Researcher: The target is a DUF2493 domain-containing protein from Planctomycetales.

Target sequence: MKVLVCGSRGWTRKDLIFDQLQLLEGEVIVIHGAARGADTHAGEVAEELNFDVFACPADWKRYGRAAGIIRNRQMLDDYQPELVLAFVRNWGRSPGSRHTVDLALQRGLDVRVFDEAGPLEVEL

Starting minibinder sequence: PPPPPPEEEEEEEFDADNEEEVKLFFKDIIEFIKDYLKENGEDEVLSEAAKKLEELLEKNQLEKMYKLYFKVMDRVMDQMEEQEQQ

A model of the two together, with the target as the first chain:
């Protein structure tokens, strides 16, 4: 099973990421964008759970201002994850994560979004 | 000089009191679209969308910008992928 994790660079609740990743069954591959916060914590949790990890840094040199958004879509395109988990401190101010979530929902993927208080309901 | 860490300067977390950082992000996106059009040829859909995004940003209607910005960036990325395969 392939799961993409995204979210805020200020995300600190590693325990919430652990709670979600530990629920996954079978062989799990965690894909993340190598950013600080949610991405880095997802990689650490995945290692603790003995899951495989693919870190996908943005190519800011090639794409400049849009590198993170381009990398986020490339992760969806290249890895075709079955699940997207987003951990955002403030949904209203998360343009990168909101784009990834919107694209995943348009593709009919299983998408789950959390803030520090718990699950969020999000729509297209 | 060593390259700056990727993402940190462009992808810092925005919070409630930093609405200006969301505005800065959208300003950067609009400039990326304009630069893309200069380098890759005109596209009426992208050009009109960039103008609309500028209008929304000037009026501080940030929440209305999200769906349009998603569509525009996905269109740009589709075109970039087509160019890379040719």
């Amino acid at each position: 099973m392939k799961v993409l994790v995204c979210g805020s660079r200020g995300w600190t609740r590693k325990d919430l990421i652990f709670d979600q990743l530990q629920l996954l069954e079978g062989e799990v591959i965690v894909i993340h964008g190598a950013a600080r916060g949610a991405d880095t914590h997802a990689g650490e949790v995945a290692e603790e759970l003995n899951f495989d990890v693919f870190a996908c840094p943005a190519d800011w040199k090639r794409y400049g201002r849009a590198a993170g958004i381009i990398r986020n879509r490339q992760m969806l395109d290249d890895y075709q994850p079955e699940l997207v988990l987003a951990f955002v401190r403030n949904w209203g101010r998360s343009p990168g994560s909101r784009h990834t979530v919107d694209l995943a929902l348009q593709r009919g993927l299983d998408v789950r979004v959390f803030d520090e208080a718990g699950p969020l309901e999000v729509e297209l | 000089p060593p390259p700056p860490p990727p993402e940190e300067e462009e992808e810092e977390e925005f919070d409630a009191d930093n609405e200006e950082e969301v505005k800065l992000f959208f300003k950067d996106i609009i400039e990326f679209i304009k630069d893309y059009l200069k380098e890759n040829g005109e596209d009426e859909v992208l050009s009109e969308a960039a103008k609309k995004l500028e209008e929304l940003l000037e009026k501080n209607q940030l929440e209305k910008m999200y769906k349009l910005y998603f569509k525009v960036m996905d269109r740009v990325m589709d075109q970039m992928e087509e160019q890379e395969q040719q």

All structures and binding outcomes here are computed by a model, and none is measured.

The first step is P6E+M80F. The binder's Pro6, in a loop, has no lasting target contact, while Met80, in helix 3, rests against the target's Tyr63 and Ile70. Is predicted binding tighter or looser?

Modeller: Looser, so the starting design remains the baseline. Glu6 only grazes the target's Arg36, and Phe80 keeps methionine's partners. A rigid ring may fit there less well than a flexible chain, but either replacement could be responsible.

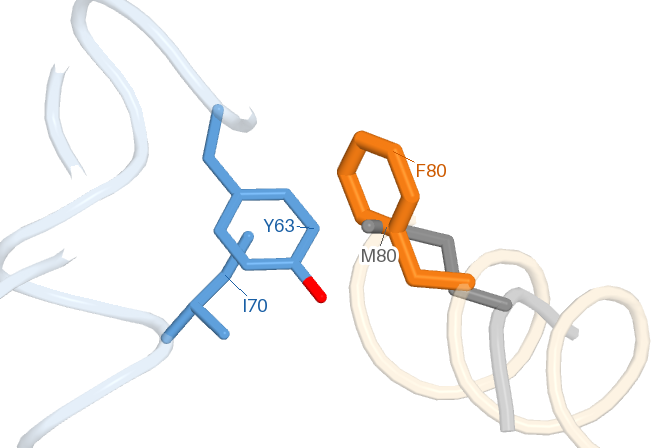
M80F beside target Tyr63 and Ile70, with the old side chain gray, the new one orange and the target's residues blue. Dashes in these pictures mark polar contacts in a single prediction; a bond that most other predictions lack is treated as absent in the text.

Researcher: Next is D74T, in helix 3. Asp74 forms a salt bridge with the target's Arg73 and hydrogen-bonds to its backbone and to His99. True or false: variant and baseline are predicted to bind about equally?

Modeller: False; the variant is predicted to bind better and becomes the baseline. Thr74 hardly meets Arg73, but the binder shifts, bringing its Ile29 against target Ala66 and its Phe32 against Tyr63. Other contacts disappear, so the explanation is uncertain. Perhaps aspartate's bonds don't repay the cost of taking its charge away from water.

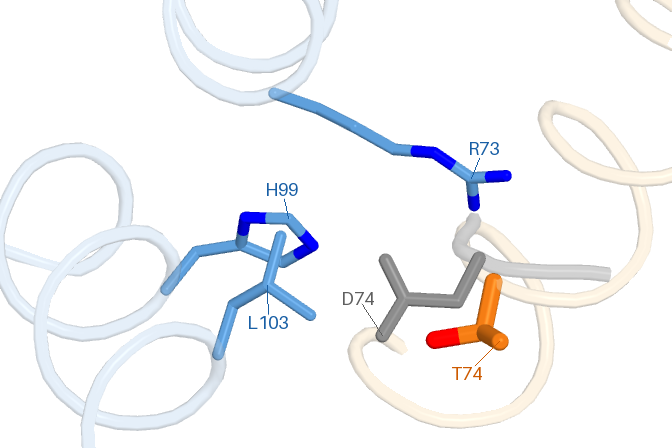
D74T with target Arg73, His99 and Leu103.

Researcher: Consider F70E. Phe70, in helix 3, lies against the target's His99, Asp102, Leu103 and Gln106. Does the variant lose predicted affinity?

Modeller: Yes, predicted affinity falls. The pose moves, and Glu70 keeps His99 and Asp102 but loses Leu103 and Gln106. It probably suffers both from covering less surface and from placing a negative charge beside Asp102.

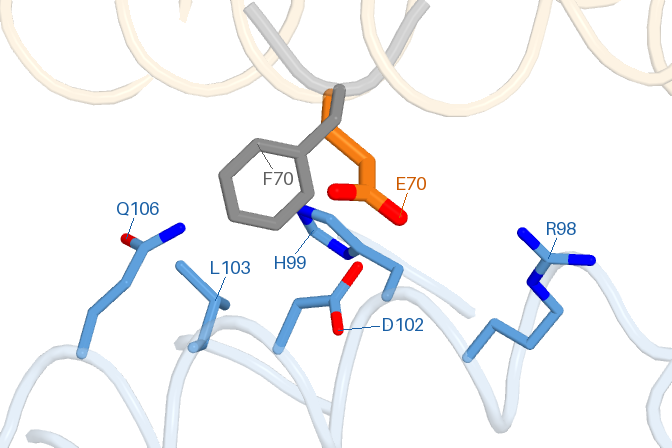
F70E with target His99, Asp102, Leu103 and Gln106.

Researcher: Suppose E19D+I29K is present, both in helix 1. Glu19 brushes the target's Arg93, and Ile29 sits against its Ala66. Would the model expect a poorer binder?

Modeller: Yes, a poorer one. Asp19 gains a salt bridge to Arg93, while Lys29 leaves Ala66 and skims target Arg65 as the binder shifts. Trading a nonpolar contact for a positive charge near arginine may be the cost, though the replacements aren't separated.

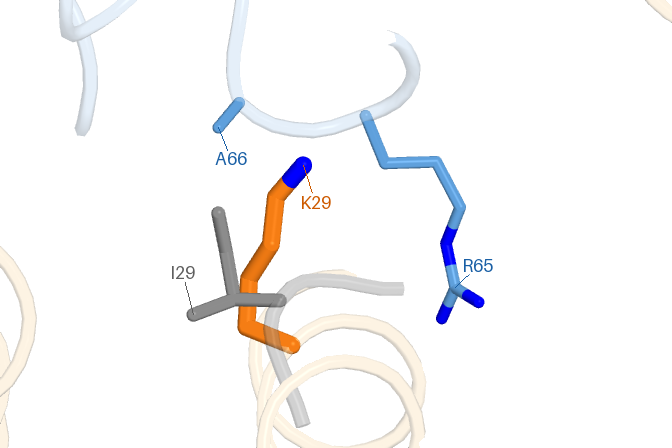
I29K with target Arg65 and Ala66.

Researcher: Asp28, in helix 1, lies along the target's Arg65 and forms a salt bridge with it. After D28E, does predicted binding go down?

Modeller: No, it stays level, and the baseline stands. Glu28 makes the same contacts. Both side chains are flexible enough, presumably, for arginine to meet an acid of either length.

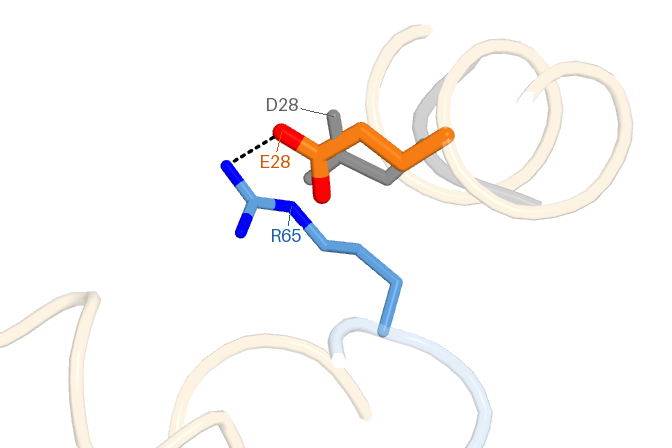
D28E with target Arg65.

Researcher: Tyr69, in helix 3, presses against the target's Ile69 and His99. Tighter or looser predicted binding after Y69F?

Modeller: Tighter, and this becomes the baseline. Phe69 keeps both partners in a shifted pose. Tyrosine's hydroxyl has no hydrogen bond to the target in the previous baseline, so removing it may avoid burying an unsatisfied polar group.

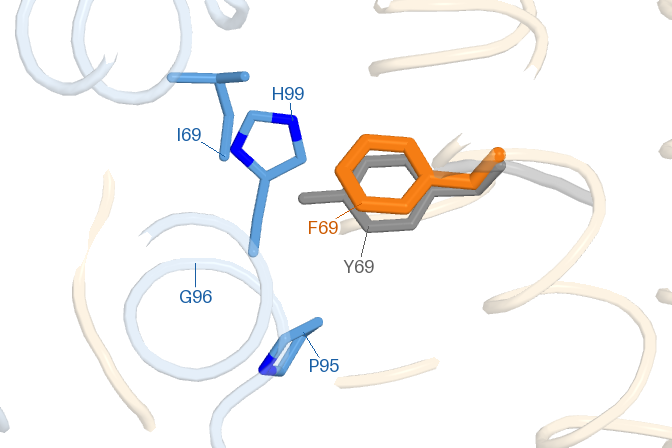
Y69F with target Ile69, Pro95, Gly96 and His99.

Researcher: E11D+A16Y changes loop positions. Glu11 rests on the target's Trp60, and Ala16 grazes its Arg93. My claim is that predicted binding matches the baseline. True or false?

Modeller: True, about equal, so neither replacement is kept. Asp11 loses steady contact, whereas Tyr16 gains backbone hydrogen bonding with Arg93 and leans on target Pro95. The effects might cancel, or both might be small.

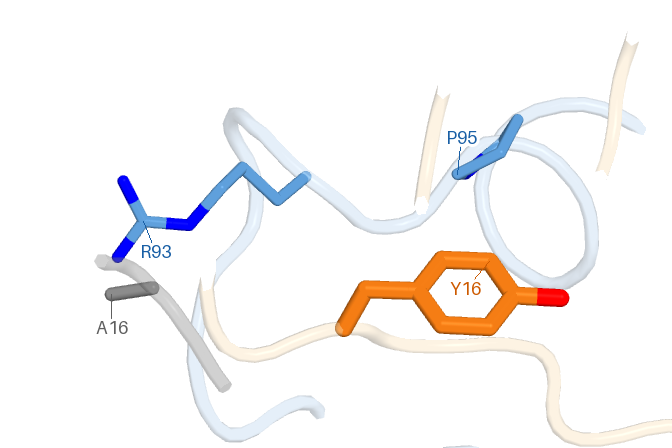
A16Y with target Arg93 and Pro95, the old binder overlaid on the new pose.

Researcher: Tyr66, in helix 3, nestles among the target's Pro95, Arg98, His99 and Asp102. It hydrogen-bonds to Asp102 and the backbone of Arg98 and His99. Does Y66M lose predicted affinity?

Modeller: Yes, a great deal. Met66 touches only Pro95 and Arg98, without those hydrogen bonds. The pose shifts, and binder Phe70 loses target Leu103 and Gln106. Tyrosine's ring and hydroxyl appear to anchor this helix, and methionine offers neither.

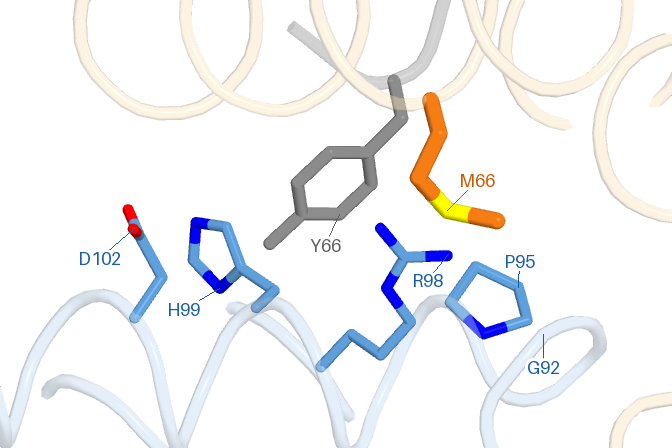
Y66M with target Pro95, Arg98, His99 and Asp102.

Researcher: Suppose we have A16D+Y66M, changing the alanine that brushes target Arg93 and the tyrosine bonded around target Asp102. Is a poorer binder predicted?

Modeller: Yes, a far poorer one. Asp16 hydrogen-bonds to the target's Ser8, Ser94 and Arg89 backbone, but Met66, against Arg93, Pro95 and Arg98, again lacks tyrosine's bonds. Y66M alone causes a large predicted loss, and the new loop bonds don't rescue it.

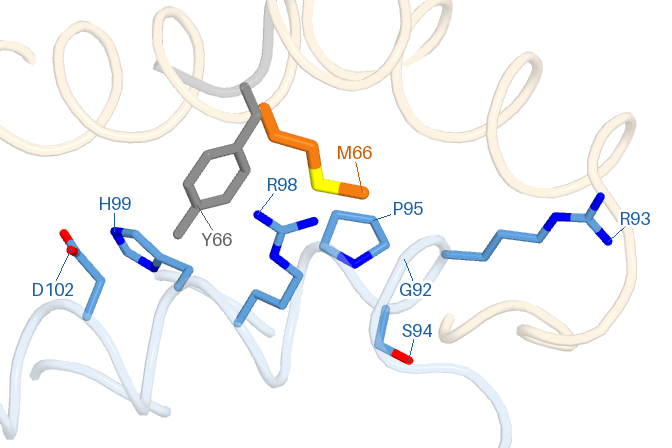
Y66M with target Arg93, Pro95, Arg98, His99 and Asp102.

Researcher: The loop residue Asn18 makes only glancing contact with the target's Arg93. Does N18Y lower predicted binding?

Modeller: No, it holds level, and the baseline stays. Tyr18 lies against Arg93 and hydrogen-bonds to target Arg89, but the pose shifts and binder Phe32 loses target Ile70. That loss may offset the gains.

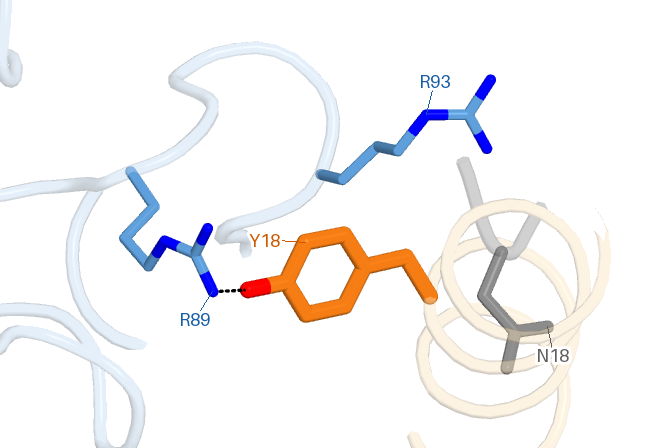
N18Y with target Arg89 and Arg93.

Researcher: F70W enlarges the ring that meets the target's His99, Asp102, Leu103 and Gln106. Is the prediction tighter or looser?

Modeller: Looser. Trp70 retains all but Gln106, and binder Tyr66 no longer sits snugly against Asp102. Since glutamate also fares worse here, the site seems to prefer phenylalanine's particular size and shape.

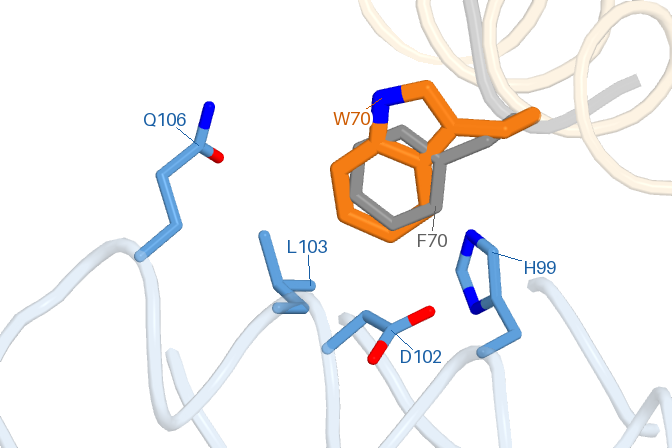
F70W with target His99, Asp102, Leu103 and Gln106.

Researcher: Val22, in helix 1, rests against the target's Arg93. True or false: V22Q and the baseline have about equal predicted affinity?

Modeller: True, so valine stays. Gln22 keeps that contact, adds a hydrogen bond to Arg93 and reaches target Pro95. The new bond may merely replace one that glutamine would make with water.

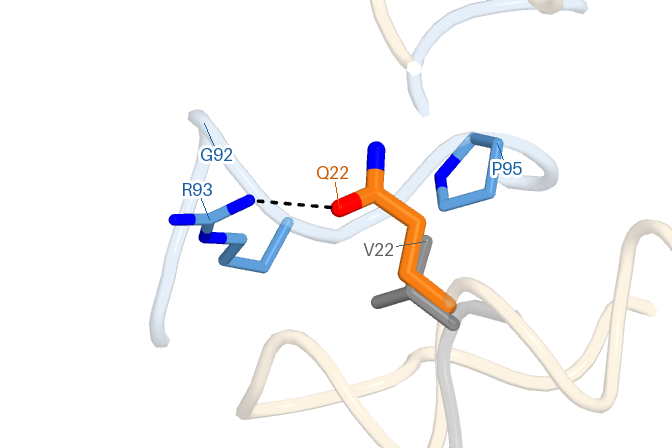
V22Q with target Gly92, Arg93 and Pro95.

Researcher: Phe32, in helix 1, touches the target's Ala66 and Ile70. Does F32I cost predicted affinity?

Modeller: Yes, the predicted loss is large. Ile32 reaches only Ala66, and binder Met80 also loses Ile70. The ring probably fills a nonpolar space where helices 1 and 3 meet the target, which the shorter, branched isoleucine cannot span.

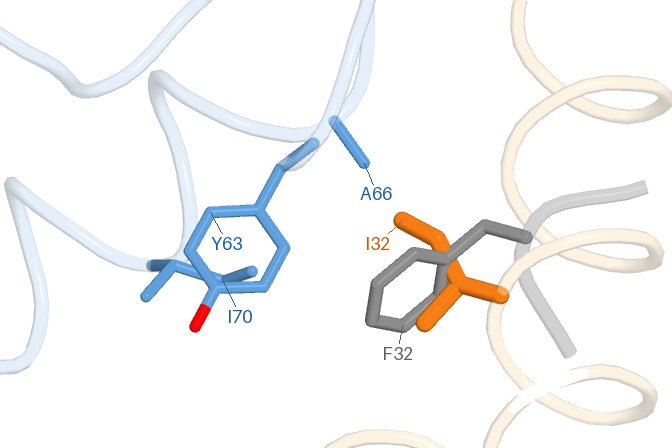
F32I with target Tyr63, Ala66 and Ile70.

Researcher: Glu9, in a loop, has no persistent contact with the target. With E9L, would predicted binding be poorer?

Modeller: No, about as good as before, and the baseline is unchanged. Leu9 finds no steady partner either, so its nonpolar surface apparently contributes nothing.

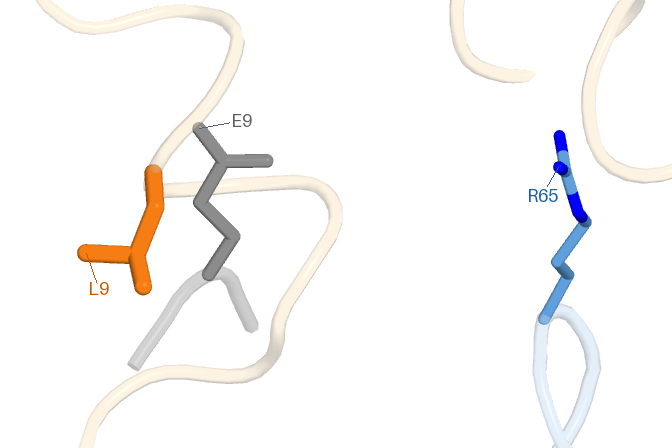
E9L with target Arg65.

Researcher: Phe25, in helix 1, lies against the target's Ile69 and Pro95. After F25M, does predicted binding drop?

Modeller: Yes, sharply. Met25 keeps only Pro95. Binder Phe32 also loses target Ile70, and binder Tyr66 no longer lies closely against His99. The broad ring likely spans this nonpolar patch and steadies the surrounding contacts.

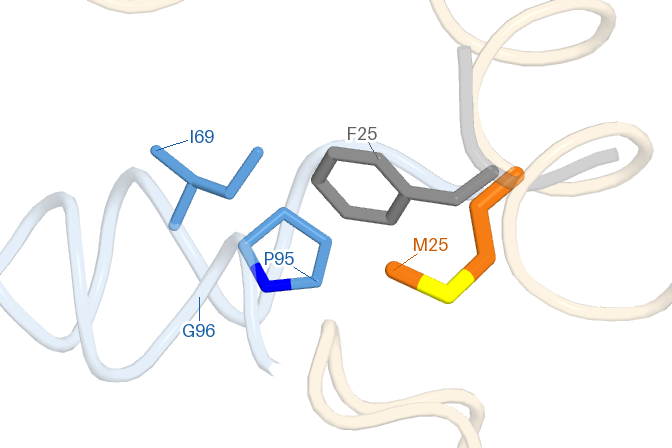
F25M with target Ile69, Pro95 and Gly96.

Researcher: In A16G+N18S, both original loop residues just skim the target's Arg93. Tighter or looser in the prediction?

Modeller: Tighter, and both replacements enter the baseline. Gly16 and Ser18 still only skim Arg93, so their contacts don't explain the gain. Smaller residues may let the loop settle more comfortably, but neither can be credited alone.

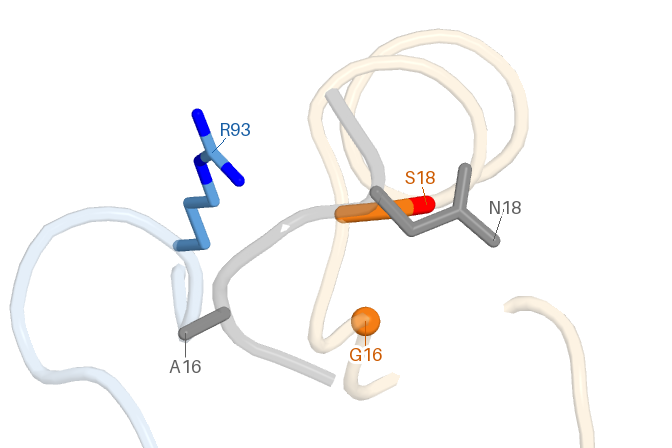
A16G+N18S with target Arg93, the old binder overlaid on the new pose.

Researcher: Now D15E+Y66M. Asp15, in the loop, touches the target's Ser8 and hydrogen-bonds to its backbone and to Ser97. Tyr66 still bonds to target Arg98, His99 and Asp102. True or false: predicted binding is about unchanged?

Modeller: False; it is far worse. Glu15 exchanges the serine contacts for a salt bridge to target Arg36, and Met66 again forfeits tyrosine's hydrogen bonds. Y66M probably suffices to explain the loss, leaving the effect of D15E unclear.

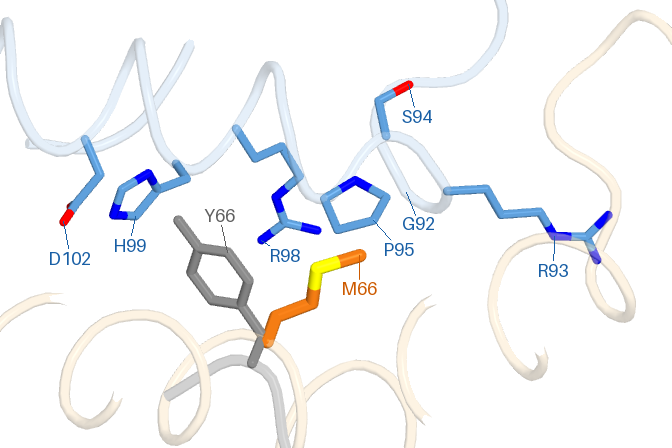
Y66M with target Arg93, Pro95, Arg98, His99 and Asp102.

Researcher: Take F25L+F70N. Phe25 now covers the target's Ile69, Pro95 and Gly96, and Phe70 its His99, Asp102, Leu103 and Gln106. Is predicted affinity lost?

Modeller: Yes, heavily. Leu25 has no lasting target contact. Asn70 hydrogen-bonds to His99 and Asp102 but gives up Leu103 and Gln106, while binder Tyr66 loses its bond to Asp102. Earlier results suggest both rings matter, though their shares here are unknown.

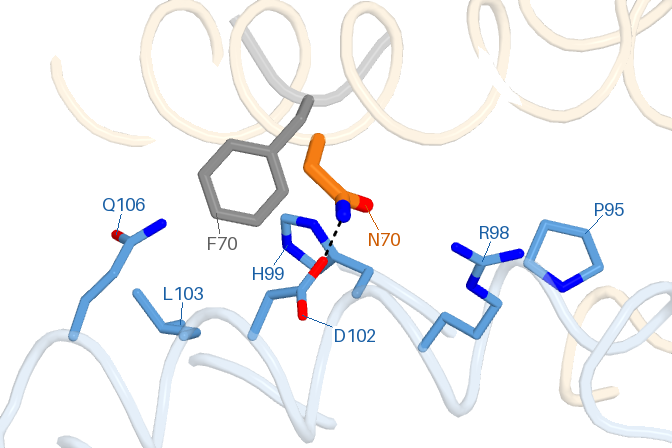
F70N with target His99, Asp102, Leu103 and Gln106.

Researcher: Glu12, in a loop, brushes the target's Arg9 and Arg36. Would E12D make a poorer binder in the model?

Modeller: No, about as good, so the baseline holds. Asp12 lightly touches target Arg9, Ala35 and Trp60. Neither acid engages firmly, which probably explains the indifference.

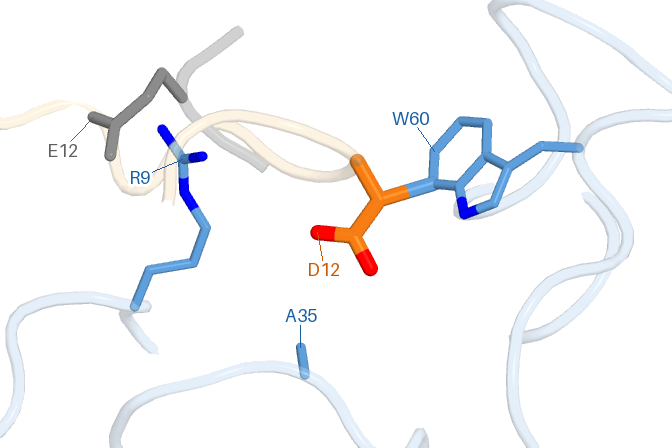
E12D with target Arg9, Ala35 and Trp60, the old binder overlaid on the new pose.

Researcher: Which design is best overall?

Modeller: The one carrying A16G+N18S+Y69F+D74T. It is predicted to bind far better than the start, with a confidently modelled interface.

Final sequence: PPPPPPEEEEEEEFDGDSEEEVKLFFKDIIEFIKDYLKENGEDEVLSEAAKKLEELLEKNQLEKMYKLFFKVMTRVMDQMEEQEQQ

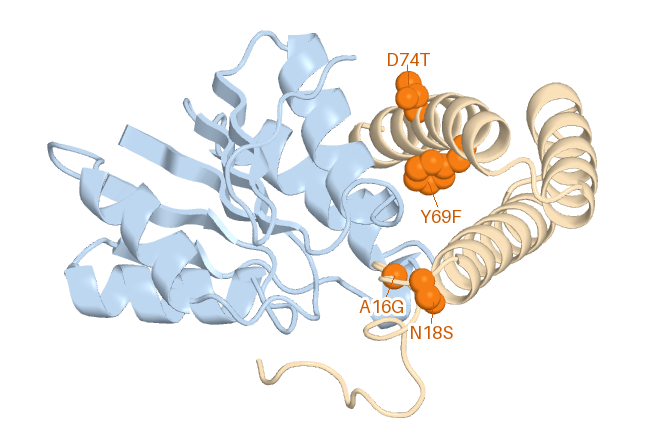
The final complex, with the target pale blue, the binder pale orange and side chains that differ from the start as orange spheres.

Researcher: What does this target want from a binder?

Modeller: The predictions favor an aromatic core on helices 1 and 3. Binder Phe25 covers target Ile69, Pro95 and Gly96, and Phe32 sits by Ala66. Binder Tyr66 supplies a ring and hydrogen bonds around target Arg98, His99 and Asp102, while Phe70 extends to Leu103 and Gln106. At binder position 69, facing target Ile69 and His99, phenylalanine is preferred to tyrosine.

Around that core, the predictions favor threonine over aspartate at binder position 74, and glycine at 16 together with serine at 18. Either acid at 28 suits target Arg65. Binder Glu63, Asp78, Glu81 and Glu84 also pair with target arginines, though their importance is untested.

They disfavor replacing the core rings with non-aromatic side chains, enlarging Phe70, or putting an acid there beside target Asp102. Extra hydrogen bonds at the edge bring no predicted gain in themselves and don't make up for a lost ring.